Target, a DUF5642 domain-containing protein from Mycolicibacterium: MDATEQSLRRPEALTRGATVIPANCANPAERDSDASPPAGAVLDSLAATTQDRLLEVTALVSPEPIPVRDSPPHCDAVVFYRAGVIQGFTGPVELPPLPDGVVVKSSQAVRVRYTITDGTGPSTETVRYVYRALLDDLHSVTVTFTGRLNPGPRDDIDPTPANDLFTRALATLRTP

Starting design, a 63-residue minibinder: MDDILEYLDMERLQEVILNMAARGWRLIDFYRDGDDAVLEFARPDDDNPDGIEKLKIRLPLKR

The predicted pose of the binder on its target:
Amino acid sequence: MDATEQSLRRPEALTRGATVIPANCANPAERDSDASPPAGAVLDSLAATTQDRLLEVTALVSPEPIPVRDSPPHCDAVVFYRAGVIQGFTGPVELPPLPDGVVVKSSQAVRVRYTITDGTGPSTETVRYVYRALLDDLHSVTVTFTGRLNPGPRDDIDPTPANDLFTRALATLRTP
Amino acid sequence: MDDILEYLDMERLQEVILNMAARGWRLIDFYRDGDDAVLEFARPDDDNPDGIEKLKIRLPLKR
Repeated sequence: MDATEQSLRRPEALTRGATVIPANCANPAERDSDASPPAGAVLDSLAATTQDRLLEVTALVSPEPIPVRDSPPHCDAVVFYRAGVIQGFTGPVELPPLPDGVVVKSSQAVRVRYTITDGTGPSTETVRYVYRALLDDLHSVTVTFTGRLNPGPRDDIDPTPANDLFTRALATLRTP
Repeated sequence: MDDILEYLDMERLQEVILNMAARGWRLIDFYRDGDDAVLEFARPDDDNPDGIEKLKIRLPLKR
């Protein structure tokens, strides 16, 4: 698997052991419940992919209340760095409006920009939007939309597919 | 190939991020542009509740 393919799949795990700035903040691997779901949790995922994009929705059903972590001040945006592996940035973005009548216990929307580096070939710069909602103590929904960027000055991807999928998923899962 | 953070003063980066946060600025992006690292910040516009104020700070990468 080349660095380009790996950049789309599971970048958060690569940050394990990374330097984080500010220093008191959790790294992305520790923030992502997909890397450490509650014991006995059941995950159901659907994904769509093209050459340069990956869109995925994951529903999680937990037998135990899903913990809501407090974040220390000034840790909602961090820079992360693991030499020879990955470097990047994660920070909050606006969550799309919730569907009418949908109430969630908590929600979070972040954007990750990262480069995977192996020291031997061209670096791959990638953007990933992660939208997560805790529907109640036992159920969560996560949508991720990941895209490779063209080389050159900073670019981005349009989060509309993630917005639409997140809204649709919430409307569906909250409707009997 | 270039790890931007091998060429950047990490203590200065942390200092800038925390100082800006203390003034109400949220870091919204971080990337390399030429010989600089660029930090983009945002905060709510005091005069427009729907508006966002943005600011860029550039930190030189090493010599």

The site comprises target strand residues Ile21, Val79, Tyr81, Gln87 and Phe89, nearby loops, and a basic patch of Arg111, Arg113 and Arg154. The binder covers it with its N-terminal loop, first helix and first strand. All structures and effects on binding are computed, not measured. Each candidate derives from the incumbent, the best design so far.

Candidate 1, L13D+Q14W, alters the helix, where Leu13 contacts target Ile21 and Val79, and Gln14 lies against target Ile21 and Pro22 while hydrogen-bonding to the Ala23 backbone. This variant is predicted to bind far more weakly than the incumbent. No reliable pose emerges. A carboxylate probably suits this hydrophobic patch poorly, although tryptophan's bulk may contribute.

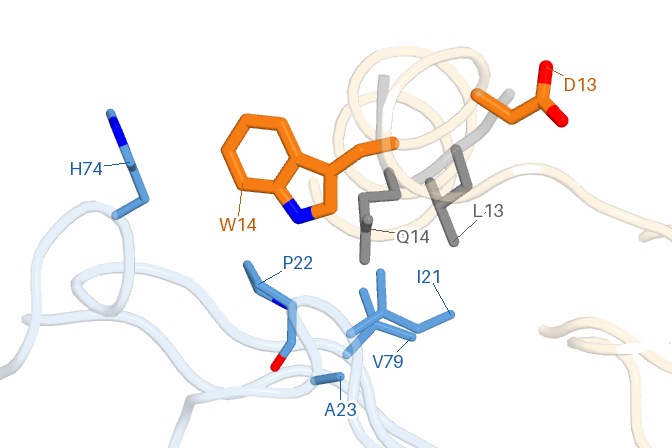
L13D+Q14W (old side chains gray, new orange) with target Ile21, Pro22 and Val79 (blue). Throughout, dashed lines are the polar contacts of just the one model drawn; the description keeps to bonds found in a majority of the models.

Candidate 2 is D3N+Q14E. Loop residue Asp3 contacts target Tyr81 and hydrogen-bonds to target Thr117 and the Gly84 backbone. Predicted binding remains comparable. Asn3 loses those bonds, whereas Glu14 keeps the glutamine's contacts, consistent with its similar shape. Neither mutation is retained.

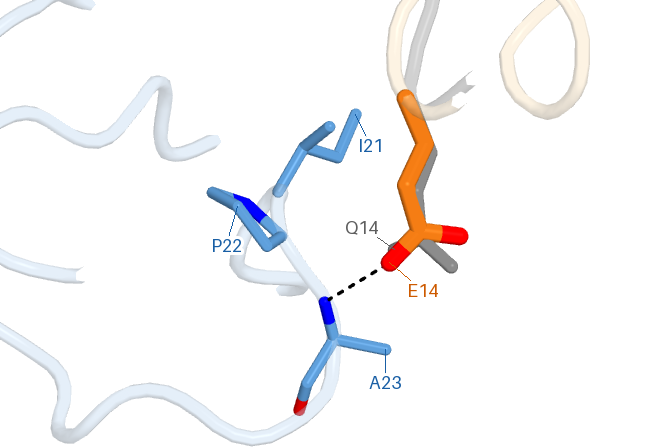
Q14E with target Ile21, Pro22 and Ala23.

Candidate 3 is M10I+L18I+R26I. In the helix, Met10 meets target Ile21 and Tyr81, and Leu18 meets target Pro22; strand residue Arg26 grazes target Asp76 and Pro92. The modelled binder underperforms the incumbent and cannot be placed confidently. Two β-branched residues may strain the helix.

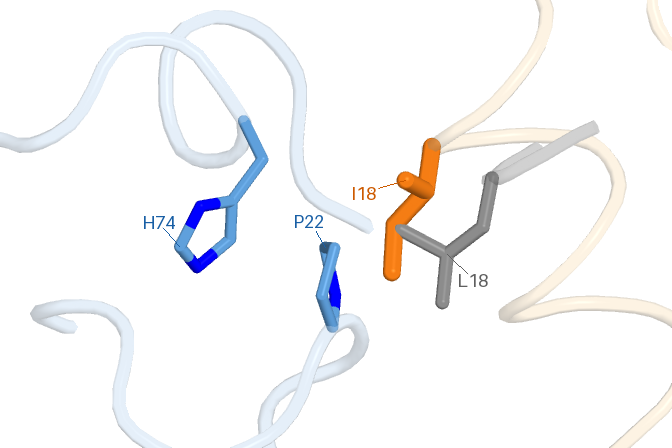
L18I with target Pro22 and His74.

Candidate 4, M1F+D3N+I4F, alters the loop, where Met1 lacks steady contacts and Ile4 meets target Gln87 through packing and a backbone hydrogen bond. Its predicted binding is about equal to that of the incumbent, which stays. Phe1 reaches target Gly84 and Thr117, perhaps offsetting hydrogen bonds lost at binder positions 3 and 4.

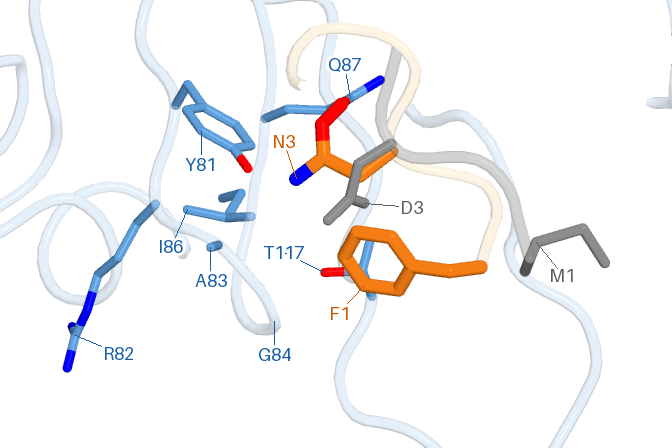
M1F+D3N with target Tyr81, Gly84, Gln87 and Thr117.

Candidate 5 is D2N+L27M. Asp2 grazes target Gln87, and strand residue Leu27 rests on target Phe89. Predicted binding improves, and both mutations are retained. Asn2 forms a backbone hydrogen bond with target Gln87, and Met27 spans target Ala77 and Phe89. Either gain may outweigh the loss of binder Asp3's hydrogen bonds.

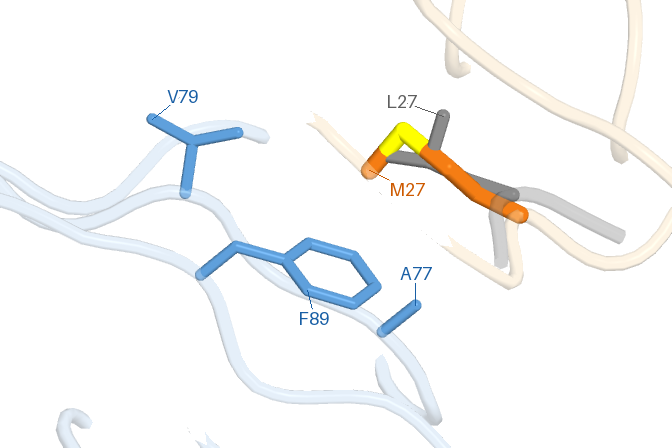
L27M with target Ala77, Val79 and Phe89.

Candidate 6, M27K+F30I+Y31H, alters the strand. Met27 contacts target Ala77 and Phe89, Phe30 covers target Val79 and Phe89, and Tyr31 meets target Arg154. The binder is predicted to underperform the incumbent by a wide margin, with no dependable pose. Added charge and smaller side chains plausibly disrupt the hydrophobic packing.

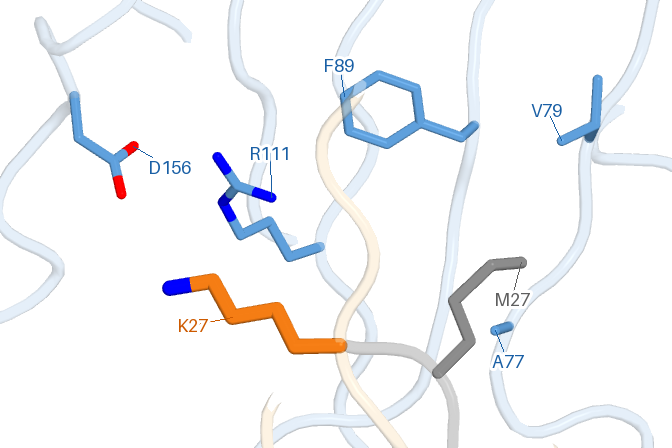
M27K with target Ala77, Val79 and Phe89.

Candidate 7 is E6L+R26V+E40I. Glu6 skims target Tyr81, Arg26 rests on target Pro92, and second-strand Glu40 forms a salt bridge with target Arg154. The variant is a far weaker predicted binder. Its pose is uncertain, but lost charge complementarity may be responsible.

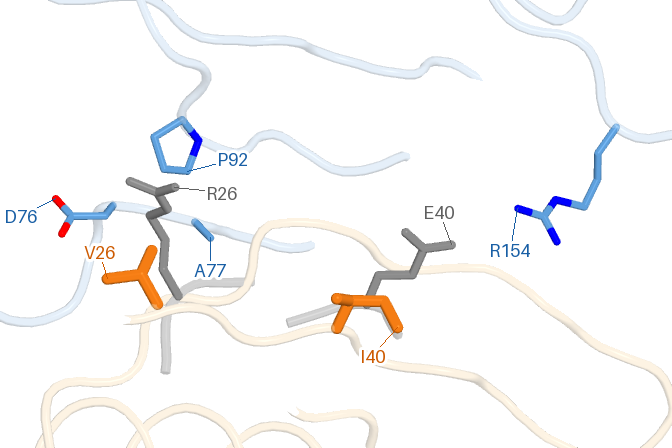
R26V+E40I with target Asp76, Pro92 and Arg154.

Candidate 8, A21N, changes a helix residue lying against target His74. Computed binding improves, and the mutation is retained. Asn21 keeps that contact, binder Arg26 gains a salt bridge to target Asp76, and binder Asp3 regains its hydrogen bonds, although some packing is lost elsewhere. The benefit may therefore be indirect.

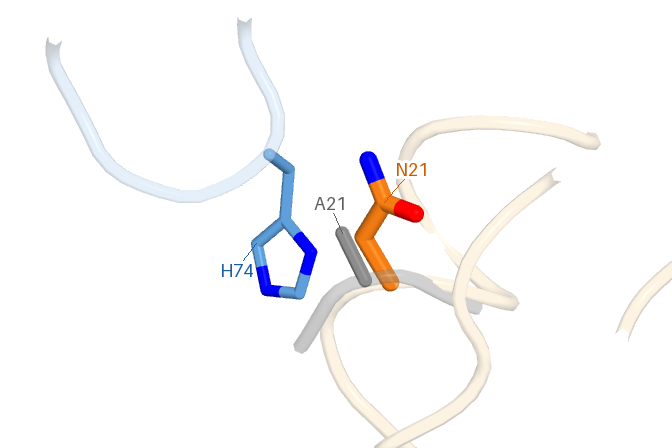
A21N with target His74.

Candidate 9 is L5M+M10Y+Q14E. Leu5 packs against target Val79 and Tyr81, Met10 against target Ile21 and Tyr81, and Gln14 against target Pro22. The modelled binder outperforms the incumbent and replaces it. Met5 adds packing with target Gln87, Glu14 with target Ile21, and Tyr10 keeps the methionine's partners. Fuller surface coverage may compensate for binder Asp3 again losing its hydrogen bonds.

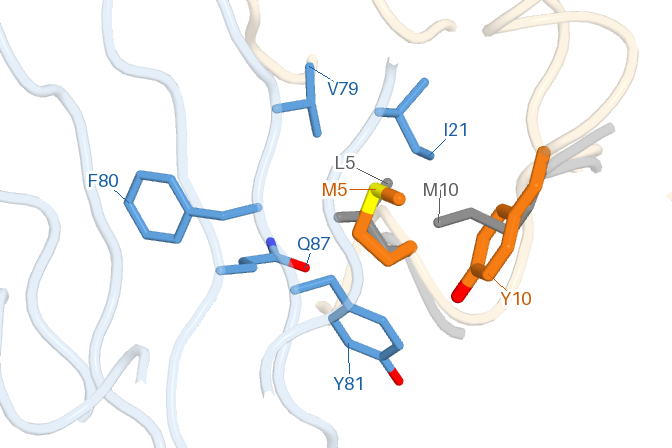
L5M+M10Y with target Ile21, Val79, Tyr81 and Gln87.

Candidate 10 is I4K+E14M+R26Y. Ile4 brushes target Gln87, Glu14 engages target Ile21 through Ala23, and Arg26 pairs with target Asp76. The variant is predicted to be far weaker than the incumbent and has no reliable pose. Removing the arginine's salt bridge is one plausible cause.

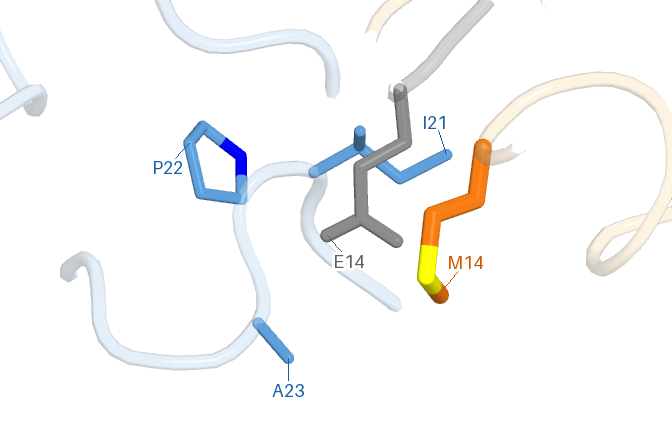
E14M with target Ile21, Pro22 and Ala23.

Candidate 11, L18F, replaces the leucine resting on target Pro22. Predicted binding deteriorates. Phe18 makes no steady contact, and binder Ile17 also leaves the proline, suggesting that the ring fits poorly here.

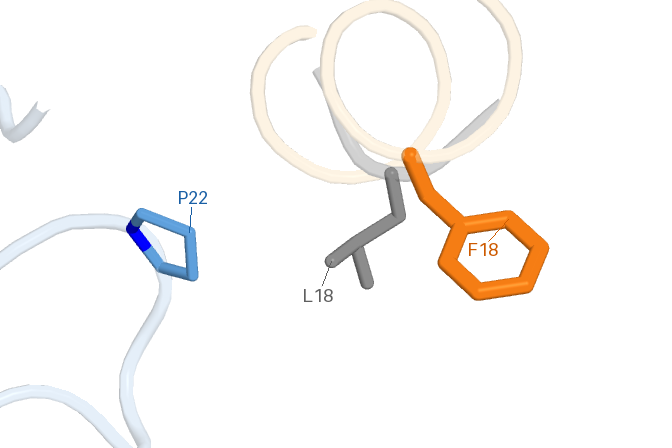
L18F with target Pro22.

Candidate 12 is M1H+N2S+E11A. Met1 and Asn2 now only graze target Ser123 and Gln87, respectively, and helix residue Glu11 has no steady partner. The modelled binder matches the incumbent, which stays. None of the new residues holds a contact, so probably little is gained or lost.

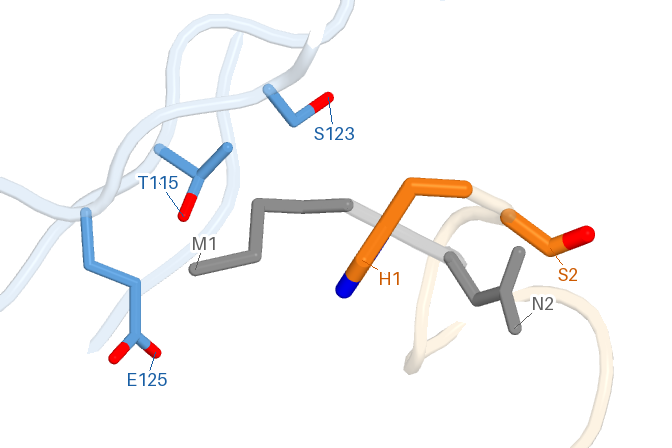
M1H+N2S with target Thr115, Ser123 and Glu125.

Candidate 13 is M1E+E6L+I28H. The old contacts are marginal: Met1 with target Ser123, Glu6 with target Tyr81, and Ile28 with target Phe89 and Arg111. The variant is a weaker predicted binder. Of the new residues, only His28 brushes the target. Binder Met5 loses its packing, which gains at binder Ile17 and Met27 apparently fail to offset.

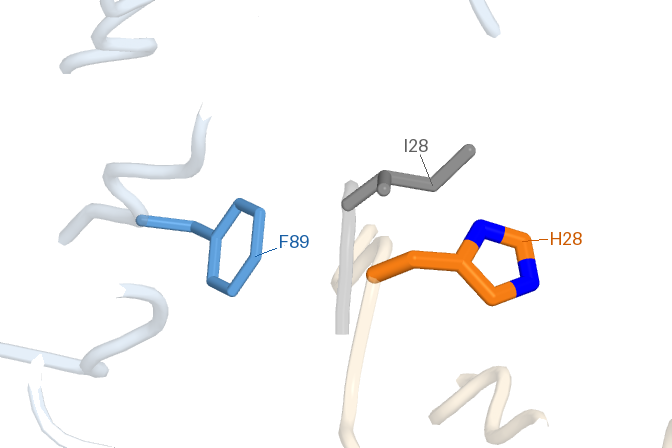
I28H with target Phe89.

Candidate 14 is R26E+D29E. Arg26 pairs with target Asp76, and strand residue Asp29 with target Arg111, Arg113 and Arg154. Predicted binding deteriorates sharply. The pose shifts, Glu26 forms no salt bridge, and Glu29 retains only target Arg113. Repulsion from target Asp76 and an overlong acid at binder position 29 may both contribute.

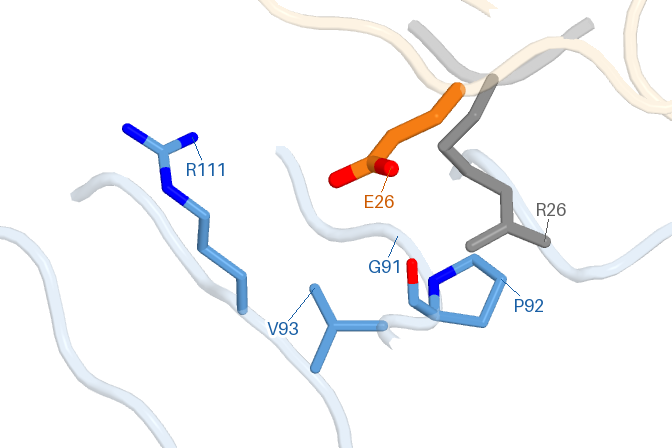
R26E, with the old binder superposed on the new pose, near target Pro92 and Arg111.

Candidate 15 is M1G+N2E+I4F. Met1 grazes target Ser123, while Asn2 and Ile4 graze target Gln87. The binder is predicted to outperform the incumbent and succeeds it. Glu2 and Phe4 form backbone hydrogen bonds with target Gln87, Phe4 also packs against it, and binder Asp3 rejoins target Gly84. Since I4F brought no net gain in candidate 4, better seating of the loop probably depends on the surrounding sequence.

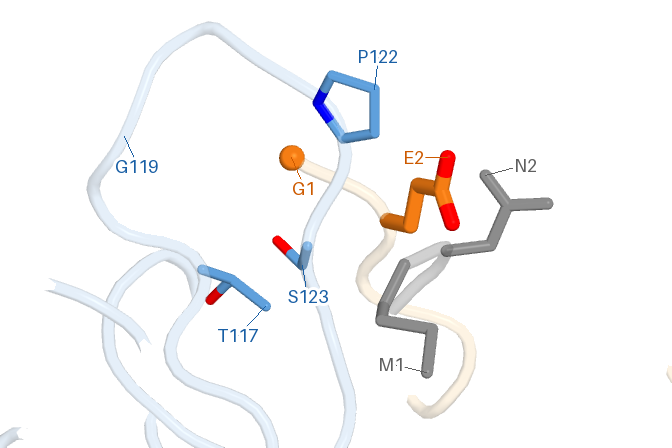
M1G+N2E with target Thr117, Gly119 and Ser123.

Candidate 16 is E2S+R26E+D29E. Glu2 bonds to target Gln87, Arg26 pairs with target Asp76, and Asp29 with target Arg111 and Arg113. The variant is predicted to bind more weakly. In a shifted pose, these interactions disappear, as do the backbone hydrogen bonds of binder Phe4 and Met5. Disturbed charge pairing on the strand may unseat the loop.

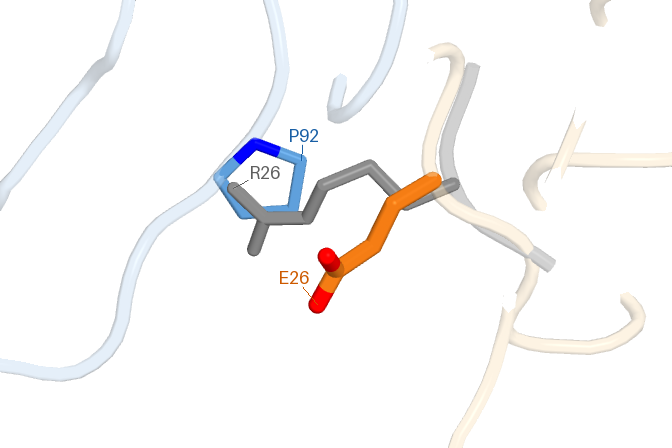
R26E, with the old binder superposed on the new pose, near target Pro92.

Candidate 17 is G1H+F4N+R26E. Gly1 skims target Thr117, Gly119 and Ser123, Phe4 holds target Gln87, and Arg26 engages target Asp76 and Pro92. Computed binding deteriorates greatly. The binder moves, Glu26 hydrogen-bonds to target His74, and His1 and Asn4 lack steady contacts. The likely cause is losing the loop anchor and the salt bridge together.

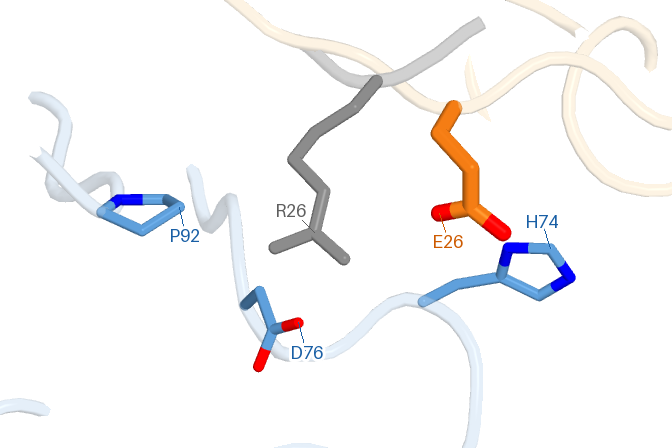
R26E with target His74, Asp76 and Pro92.

The best design is candidate 15, which is predicted to bind far better than the start and has a confidently modelled interface. It carries M1G+D2E+I4F+L5M+M10Y+Q14E+A21N+L27M.

Final design: GEDFMEYLDYERLEEVILNMNARGWRMIDFYRDGDDAVLEFARPDDDNPDGIEKLKIRLPLKR

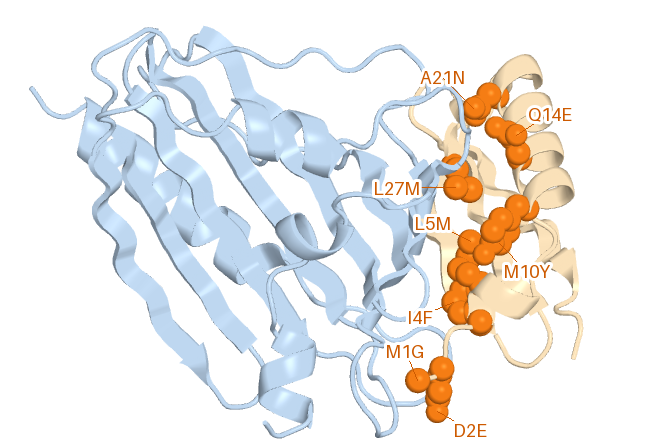
The final complex, with the target pale blue, the binder pale orange and side chains that differ from the start as orange spheres.

The predictions favor a hydrophobic center flanked by polar anchors. In the binder's loop, they favor backbone hydrogen bonds from positions 2, 4 and 5 to target Gln87, with Phe4 against that residue and flexible, nonpolar Met5 over target Val79 and Tyr81. In the helix, aromatic Tyr10, aliphatic Leu13, Ile17 and Leu18, and Glu or Gln at 14 cover target Ile21 and Pro22. Binder Asn21, beside target His74, is the only gain traced to a single mutation. On the strand, hydrophobic Met27 and Phe30 cover target Phe89, basic Arg26 pairs with target Asp76, and the short acid Asp29 with target Arg111 and Arg113.

The predictions disfavor phenylalanine at binder position 18, and combinations that put charge at 13 or 27, lengthen Asp29 or dislodge Met5. Every candidate replacing Arg26 also has weaker predicted binding, although none changes that residue alone.